An arginine projecting from a helix is the most distinctive residue of the site studied here, offering both a positive charge and a long stem for packing. It belongs to the target, a thioredoxin domain-containing protein from Polysphondylium violaceum, possibly represented by just one domain. All structures were computed, and the effect of each swap was judged by comparing predicted interfaces, without experimental measurement.

Target sequence: MSIIEIKSASQFDEELSTNELVIIYYTAKWCRAIGPAVRVLGEDNPSVIFLKVDIDLVSDHPLVKSVTSLPHFVSRKNGVEIEEFTGASPDNLKKMIAELVK

Starting minibinder, 92 residues: NKSNMTREELAREFKAYFYAQANAAGGMTEQEKELLVKPAQEGFRRFGGEEEAVLSFVVREVSKLSRKYGISDEIVYQFLAYLEEFFDRFVN

Predicted starting complex, target first:
Amino acid sequence: MSIIEIKSASQFDEELSTNELVIIYYTAKWCRAIGPAVRVLGEDNPSVIFLKVDIDLVSDHPLVKSVTSLPHFVSRKNGVEIEEFTGASPDNLKKMIAELVK
Amino acid sequence: NKSNMTREELAREFKAYFYAQANAAGGMTEQEKELLVKPAQEGFRRFGGEEEAVLSFVVREVSKLSRKYGISDEIVYQFLAYLEEFFDRFVN
Repeated sequence: MSIIEIKSASQFDEELSTNELVIIYYTAKWCRAIGPAVRVLGEDNPSVIFLKVDIDLVSDHPLVKSVTSLPHFVSRKNGVEIEEFTGASPDNLKKMIAELVK
Repeated sequence: NKSNMTREELAREFKAYFYAQANAAGGMTEQEKELLVKPAQEGFRRFGGEEEAVLSFVVREVSKLSRKYGISDEIVYQFLAYLEEFFDRFVN
């Protein structure tokens, strides 16, 4: 399974530090339109770990506090932020994955 | 969170729900509906109402069908949304 649901700030830090290719998927219960695309793209790209972060459940983490609009996506490679975008765009997510796996 | 439906009832009830939603919305062909519903029914037969197991199985099978038959990403996403809605309304 390439999608990890983040339930705490400490889990978030652990997953960010242990995985090479990460996409952070910031969301909320009311913001689910992009969910199917994340599932499909995650299945098609098993080397990429998607961290699903409900901003209401992990509201005390510094990275979560900086999120102002949903859904928001951030790619990281070996702990270094590469790209980010906001919005329910499967095309932008595909592009982010393609750049991340280069 | 426990469903009284058997696996076969889940498969049948999802098909009915899916066809009703897809027919109301339009845009999905009869062939696409027939192709996409089969892996969901198999998922219910294999895993019952276990949402993540069914969704993981269906995503893998639908991705194969999409590549084989040229089903657009938009149609696949629409289908998976109906499956998630079915779980929300009738299973969980």

The binder presented its third and fourth helices to the target. Helix 3 ran past that arginine, R39, and the target's V40, E43 and D44. Helix 4 covered the target's P36 and A37 and formed salt bridges with R32, R39 and K94. Each mutant was made from, and compared with, the best design so far, called the parent sequence.

## Mutant 1: E52W

E52W scored far below the parent sequence. On helix 3 of the binder, E52 had formed a salt bridge with the target's R39 while lying near the like-charged E5. Tryptophan removed that possible repulsion, but the mutant could not be placed reliably on the target. The lost charge pairing, the bulky indole or both may have been responsible.

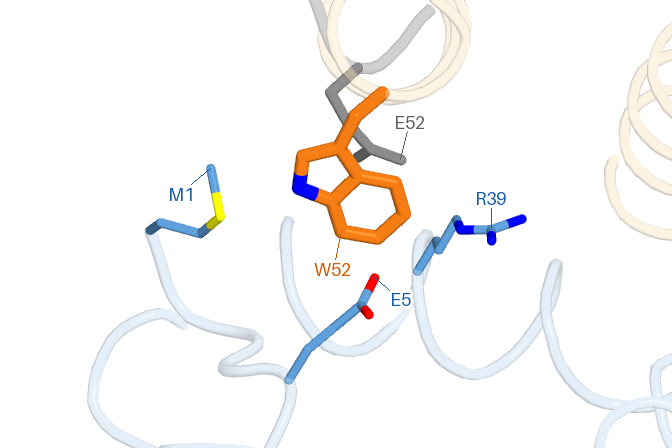
E52W beside the target's M1, E5 and R39, with the old side chain in gray, the new one in orange and target residues in blue. Dashes in these pictures mark polar contacts in a single prediction; the description keeps to bonds found in a majority of the models.

## Mutant 2: S63R

S63R was predicted to strengthen binding greatly. The short serine on helix 3 had only grazed the target's V40 and D44, whereas arginine packed against V40 and formed a salt bridge with D44. Its long stem and charged tip appeared well matched to a hydrophobic residue lying beside an acidic one. This mutant became the parent sequence.

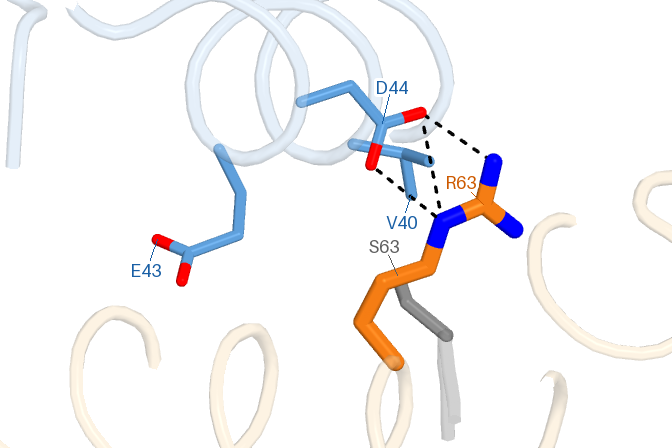
S63R with the target's V40, E43 and D44.

## Mutant 3: V59Y/D73Q

Together, V59Y/D73Q were predicted to impair binding severely. The binder's V59 had rested against the target's R39 and E43, and D73 on helix 4 had paired with the target's K94. The mutant had no dependable docking arrangement. Tyrosine may have been too large for the valine's place, and glutamine could not keep the salt bridge, but the two effects were not separable.

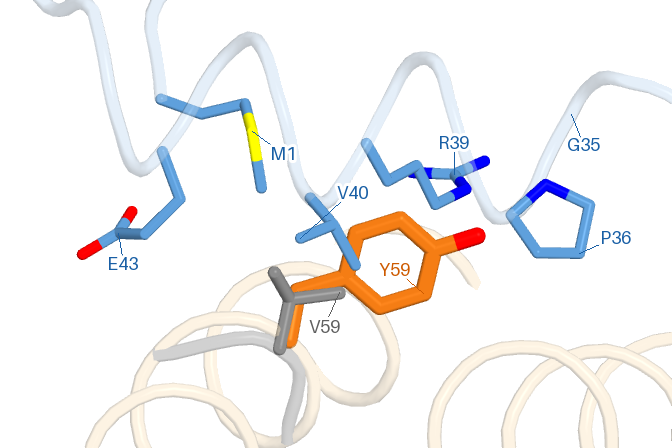
V59Y laid onto the parent's pose, with the target's M1, G35, P36, R39, V40 and E43.

## Mutant 4: Y77L/A81Y

The helix 4 pair Y77L/A81Y scored well below the parent sequence, by a large margin. The binder's Y77 had spanned the target's P36, A37, V40 and P90, and leucine kept all of these except P90. Tyrosine at 81 packed on P36, which alanine had scarcely reached, but the binder's D73 lost its salt bridge with K94. The new ring apparently did not make up for the lost reach toward P90 and K94, although neither swap was tested alone.

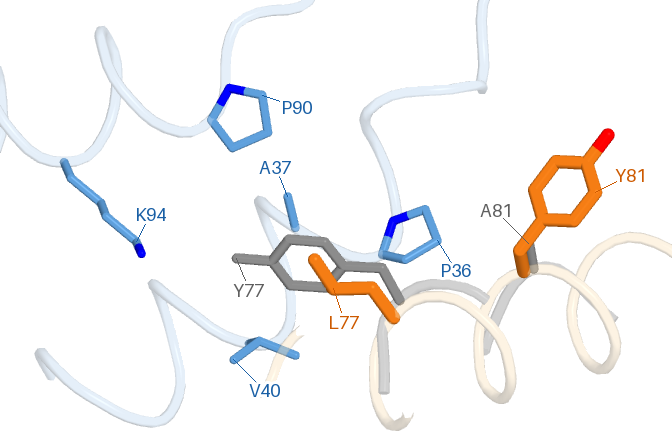
Y77L/A81Y with the target's P36, A37, V40, P90 and K94.

## Mutant 5: A81G

A81G scored about level with the parent sequence. Like alanine, glycine at this helix 4 position only brushed the target's P36, suggesting that the methyl group added little to the interface. Alanine was retained.

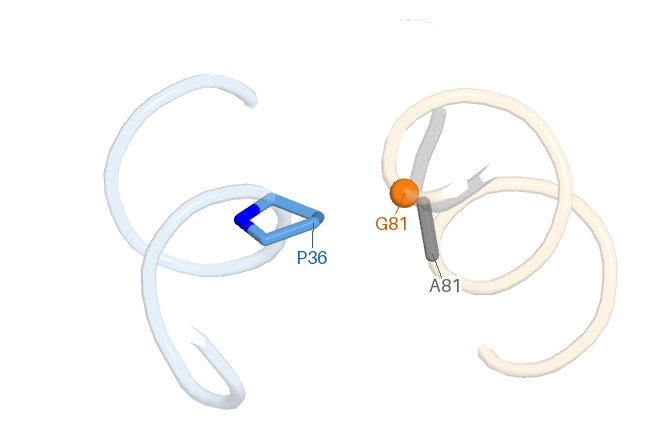
A81G with the target's P36.

## Mutant 6: E52L/L80I

A large weakening of binding was predicted for E52L/L80I. Leucine at 52 gave up the salt bridge and hardly met the target's R39, while isoleucine at 80, on helix 4, still packed on P36. Elsewhere, the binder's S56 gained a hydrogen bond to E43 and V59 gained packing on V40. However, R60 lost its packing on E43, R67 its salt bridge with D44, and E84 its packing on P36. Losing the acid at 52 was a plausible cause, as with E52W, but this pair could not establish it.

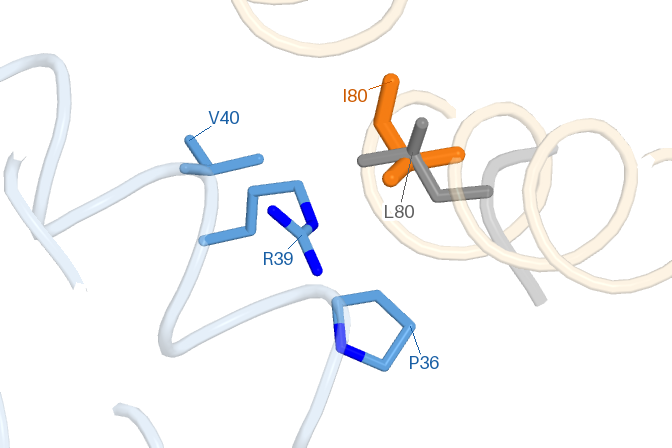
L80I with the target's P36, R39 and V40.

## Mutant 7: L80Q

On its own, L80Q was predicted to impair binding sharply. The binder's leucine had lain against the target's P36, and with glutamine the placement of the binder became uncertain. A proline ring offers a nonpolar face, which probably left the amide without hydrogen-bonding partners.

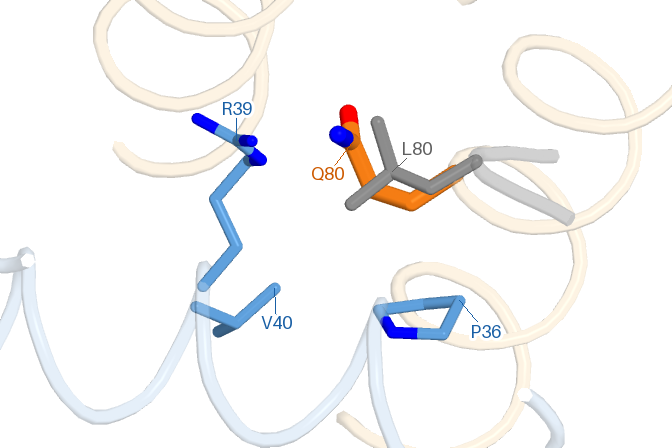
L80Q with the target's P36, R39 and V40.

## Mutant 8: L80H

L80H scored far below the parent sequence. Here too, replacing the leucine that covered the target's P36 left no convincing complex. Histidine is flat and polar, and its result supported the inference that this patch preferred an aliphatic side chain.

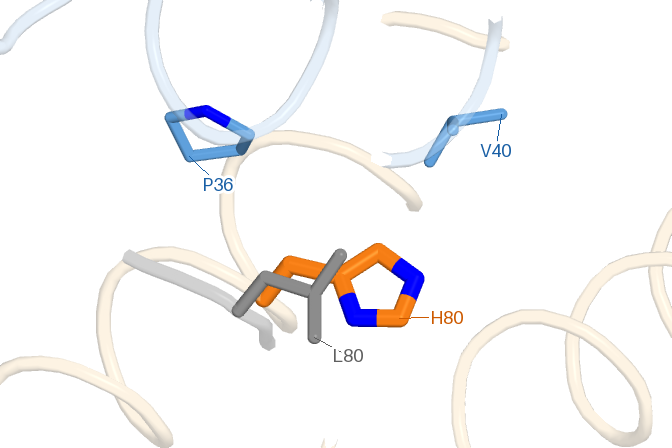
L80H with the target's P36 and V40.

## Mutant 9: L55M/S56N

The adjacent helix 3 swaps L55M/S56N were predicted to improve binding. Methionine packed on the target's R39 as leucine had, and asparagine on the target's M1 as serine had. A flexible methionine might fit the arginine's stem more closely, but the unchanged partners did not explain the gain or show which swap supplied it. Both joined S63R in the parent sequence.

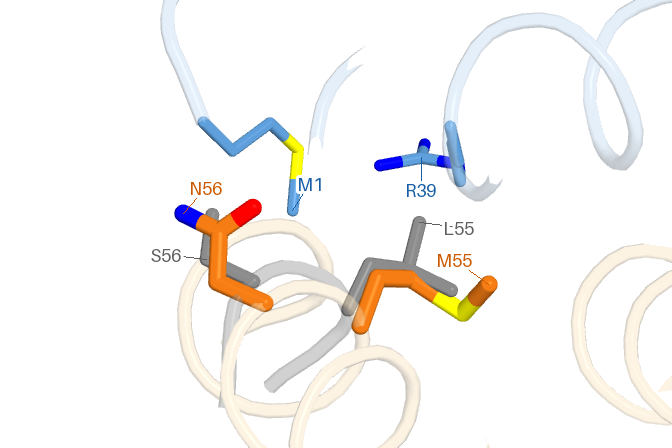
L55M/S56N with the target's M1 and R39.

## Mutant 10: L80K/E84K

With L80K/E84K, binding was predicted to weaken greatly. Both original helix 4 residues had packed on the target's P36, and E84 had also formed a salt bridge with R39. No reliable binding mode emerged for the mutant. One lysine brought charge to a nonpolar patch and the other put a positive group near the arginine, so either could have been disruptive.

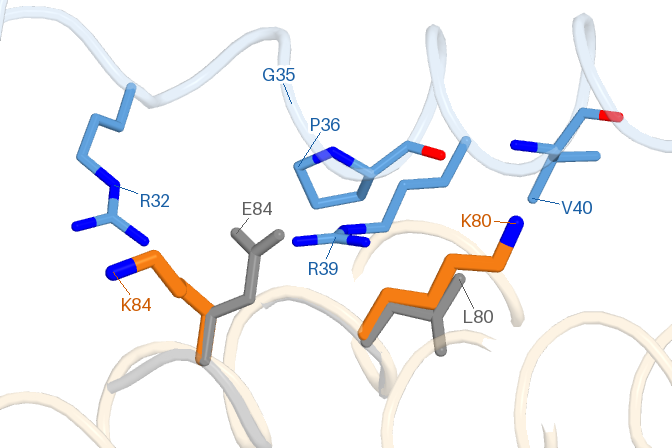
L80K/E84K laid onto the parent's pose, with the target's R32, G35, P36, R39 and V40.

## Mutant 11: L80I

L80I, this time alone, scored above the parent sequence. Isoleucine kept the packing on the target's P36, and the binder's V59 gained packing on V40. Moving the branch closer to the backbone preserved the hydrophobic character and may have let the helices settle more snugly. The result also pointed to E52L as the likelier liability in mutant 6, although the parent had since changed. L80I was carried forward.

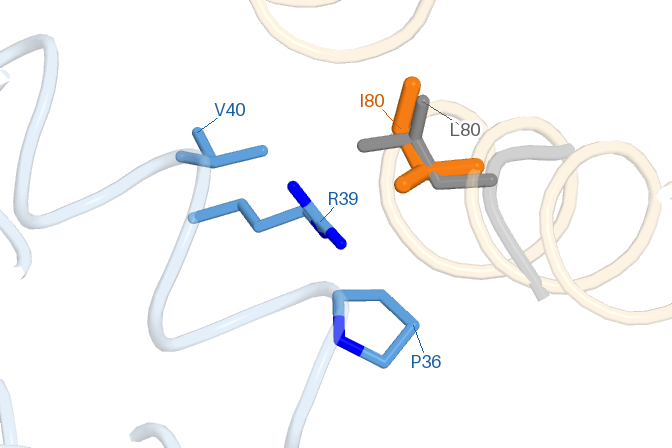
L80I with the target's P36, R39 and V40.

## Mutant 12: E52A/R63Y

Combining E52A/R63Y was predicted to impair binding heavily. The binder's E52 had paired with the target's R39, while R63 had paired with D44 and packed on V40. Neither replacement could form a salt bridge, and the mutant found no well-defined position on the target. Removing charge pairs at both ends of the helix 3 contact was a likely reason, with the share of each swap unknown.

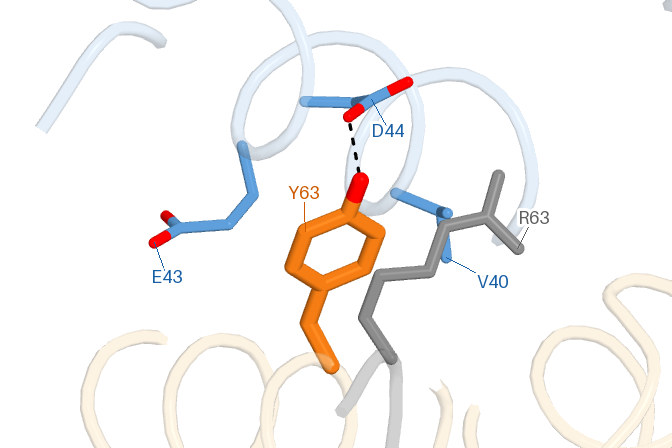
R63Y with the target's V40, E43 and D44.

## Mutant 13: L10M/D88I

L10M/D88I left predicted binding essentially unchanged. Position 10, on the binder's first helix, had no consistent contact with the target as either residue. On helix 4, isoleucine at 88 traded the salt bridge with the target's R32 for packing against the same residue. This loop arginine seemed to accept either kind of partner. Neither swap was kept.

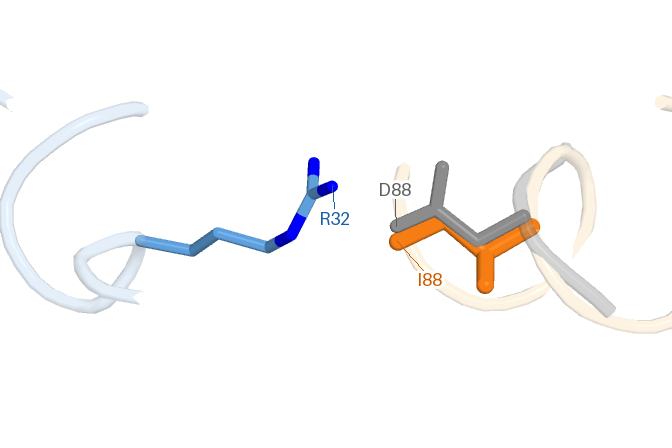
D88I with the target's R32.

## Mutant 14: R63H

The single swap R63H scored far below the parent sequence. Histidine packed against the target's D44 and hydrogen-bonded to it, but lacked arginine's salt bridge and its contact with V40. The binder's R67 also lost its salt bridge with D44, and E84 its packing on P36. A shorter, mostly neutral side chain apparently could not serve both V40 and D44, much as with the original serine.

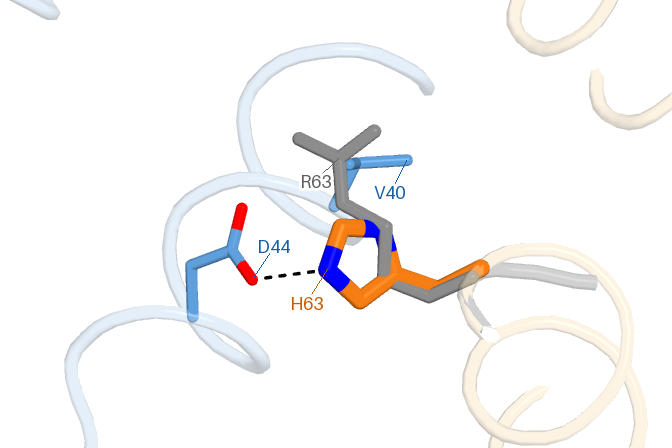
R63H with the target's V40 and D44.

## Mutant 15: A81G

Repeated in the newer parent sequence, A81G again made no appreciable difference to predicted binding. Both residues remained at the very margin of contact with the target's P36, and alanine stayed in place.

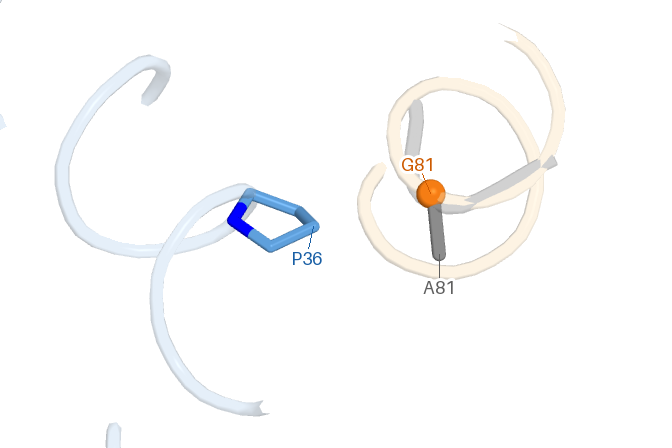
A81G with the target's P36.

## Mutant 16: V59E

V59E was predicted to weaken binding drastically. The binder's valine had nestled among the target's R39, V40 and E43, and with glutamate no trustworthy pose was obtained. Although R39 offered an opposite charge, the carboxylate would also have crowded the nonpolar V40 and the acidic E43. Together with the tyrosine in mutant 3, this suggested a place suited to a small hydrophobic residue.

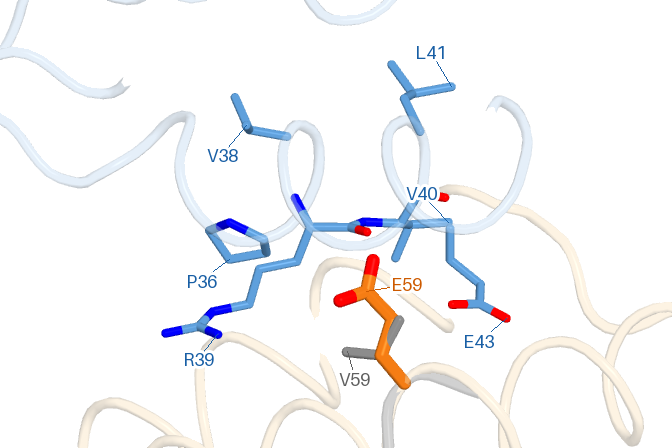
V59E laid onto the parent's pose, with the target's P36, V38, R39, V40, L41 and E43.

## The resulting design

The best design was mutant 11, which carried L55M/S56N/S63R/L80I. It scored far above the starting design, and its interface was predicted with confidence.

Final sequence: NKSNMTREELAREFKAYFYAQANAAGGMTEQEKELLVKPAQEGFRRFGGEEEAVMNFVVREVRKLSRKYGISDEIVYQFIAYLEEFFDRFVN

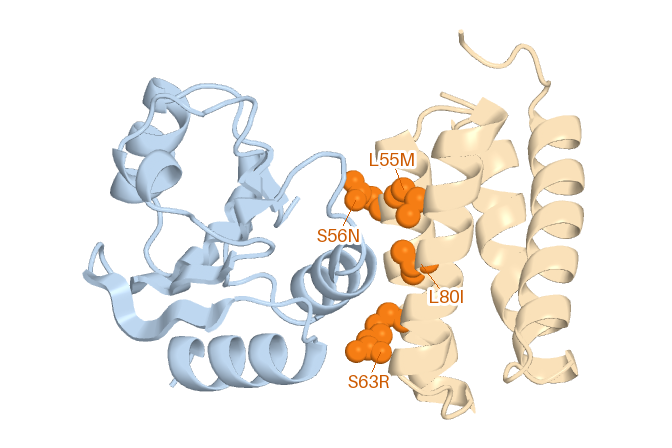
The whole final complex, with the target in pale blue, the binder in pale orange and the side chains that differ from the start as orange spheres.

## What the target wanted from a binder

The predictions favored a hydrophobic center over the target's P36, A37 and V40. On the binder, this meant a compact valine at 59, a tyrosine at 77 reaching to P90, and an aliphatic residue at 80, where isoleucine outscored leucine. Methionine at 55 packed on R39, though its benefit was seen only together with asparagine at 56.

Around that center, they favored complementary charges. The binder's E52 and E84 paired with the target's R39, R60 with E43, R63 and R67 with D44, and D73 with K94. The clearest single gain came from arginine at 63, which both covered V40 and reached D44. The binder's edge was more permissive, accepting alanine or glycine at 81 and aspartate or isoleucine at 88.

The predictions argued against polar or charged residues at 80, an acid at 59, and short side chains at 63. Every mutant that removed an acid paired with R39 also scored far below its parent. Tyrosine at 59 and leucine at 77 warranted caution too, although each was seen only alongside another swap.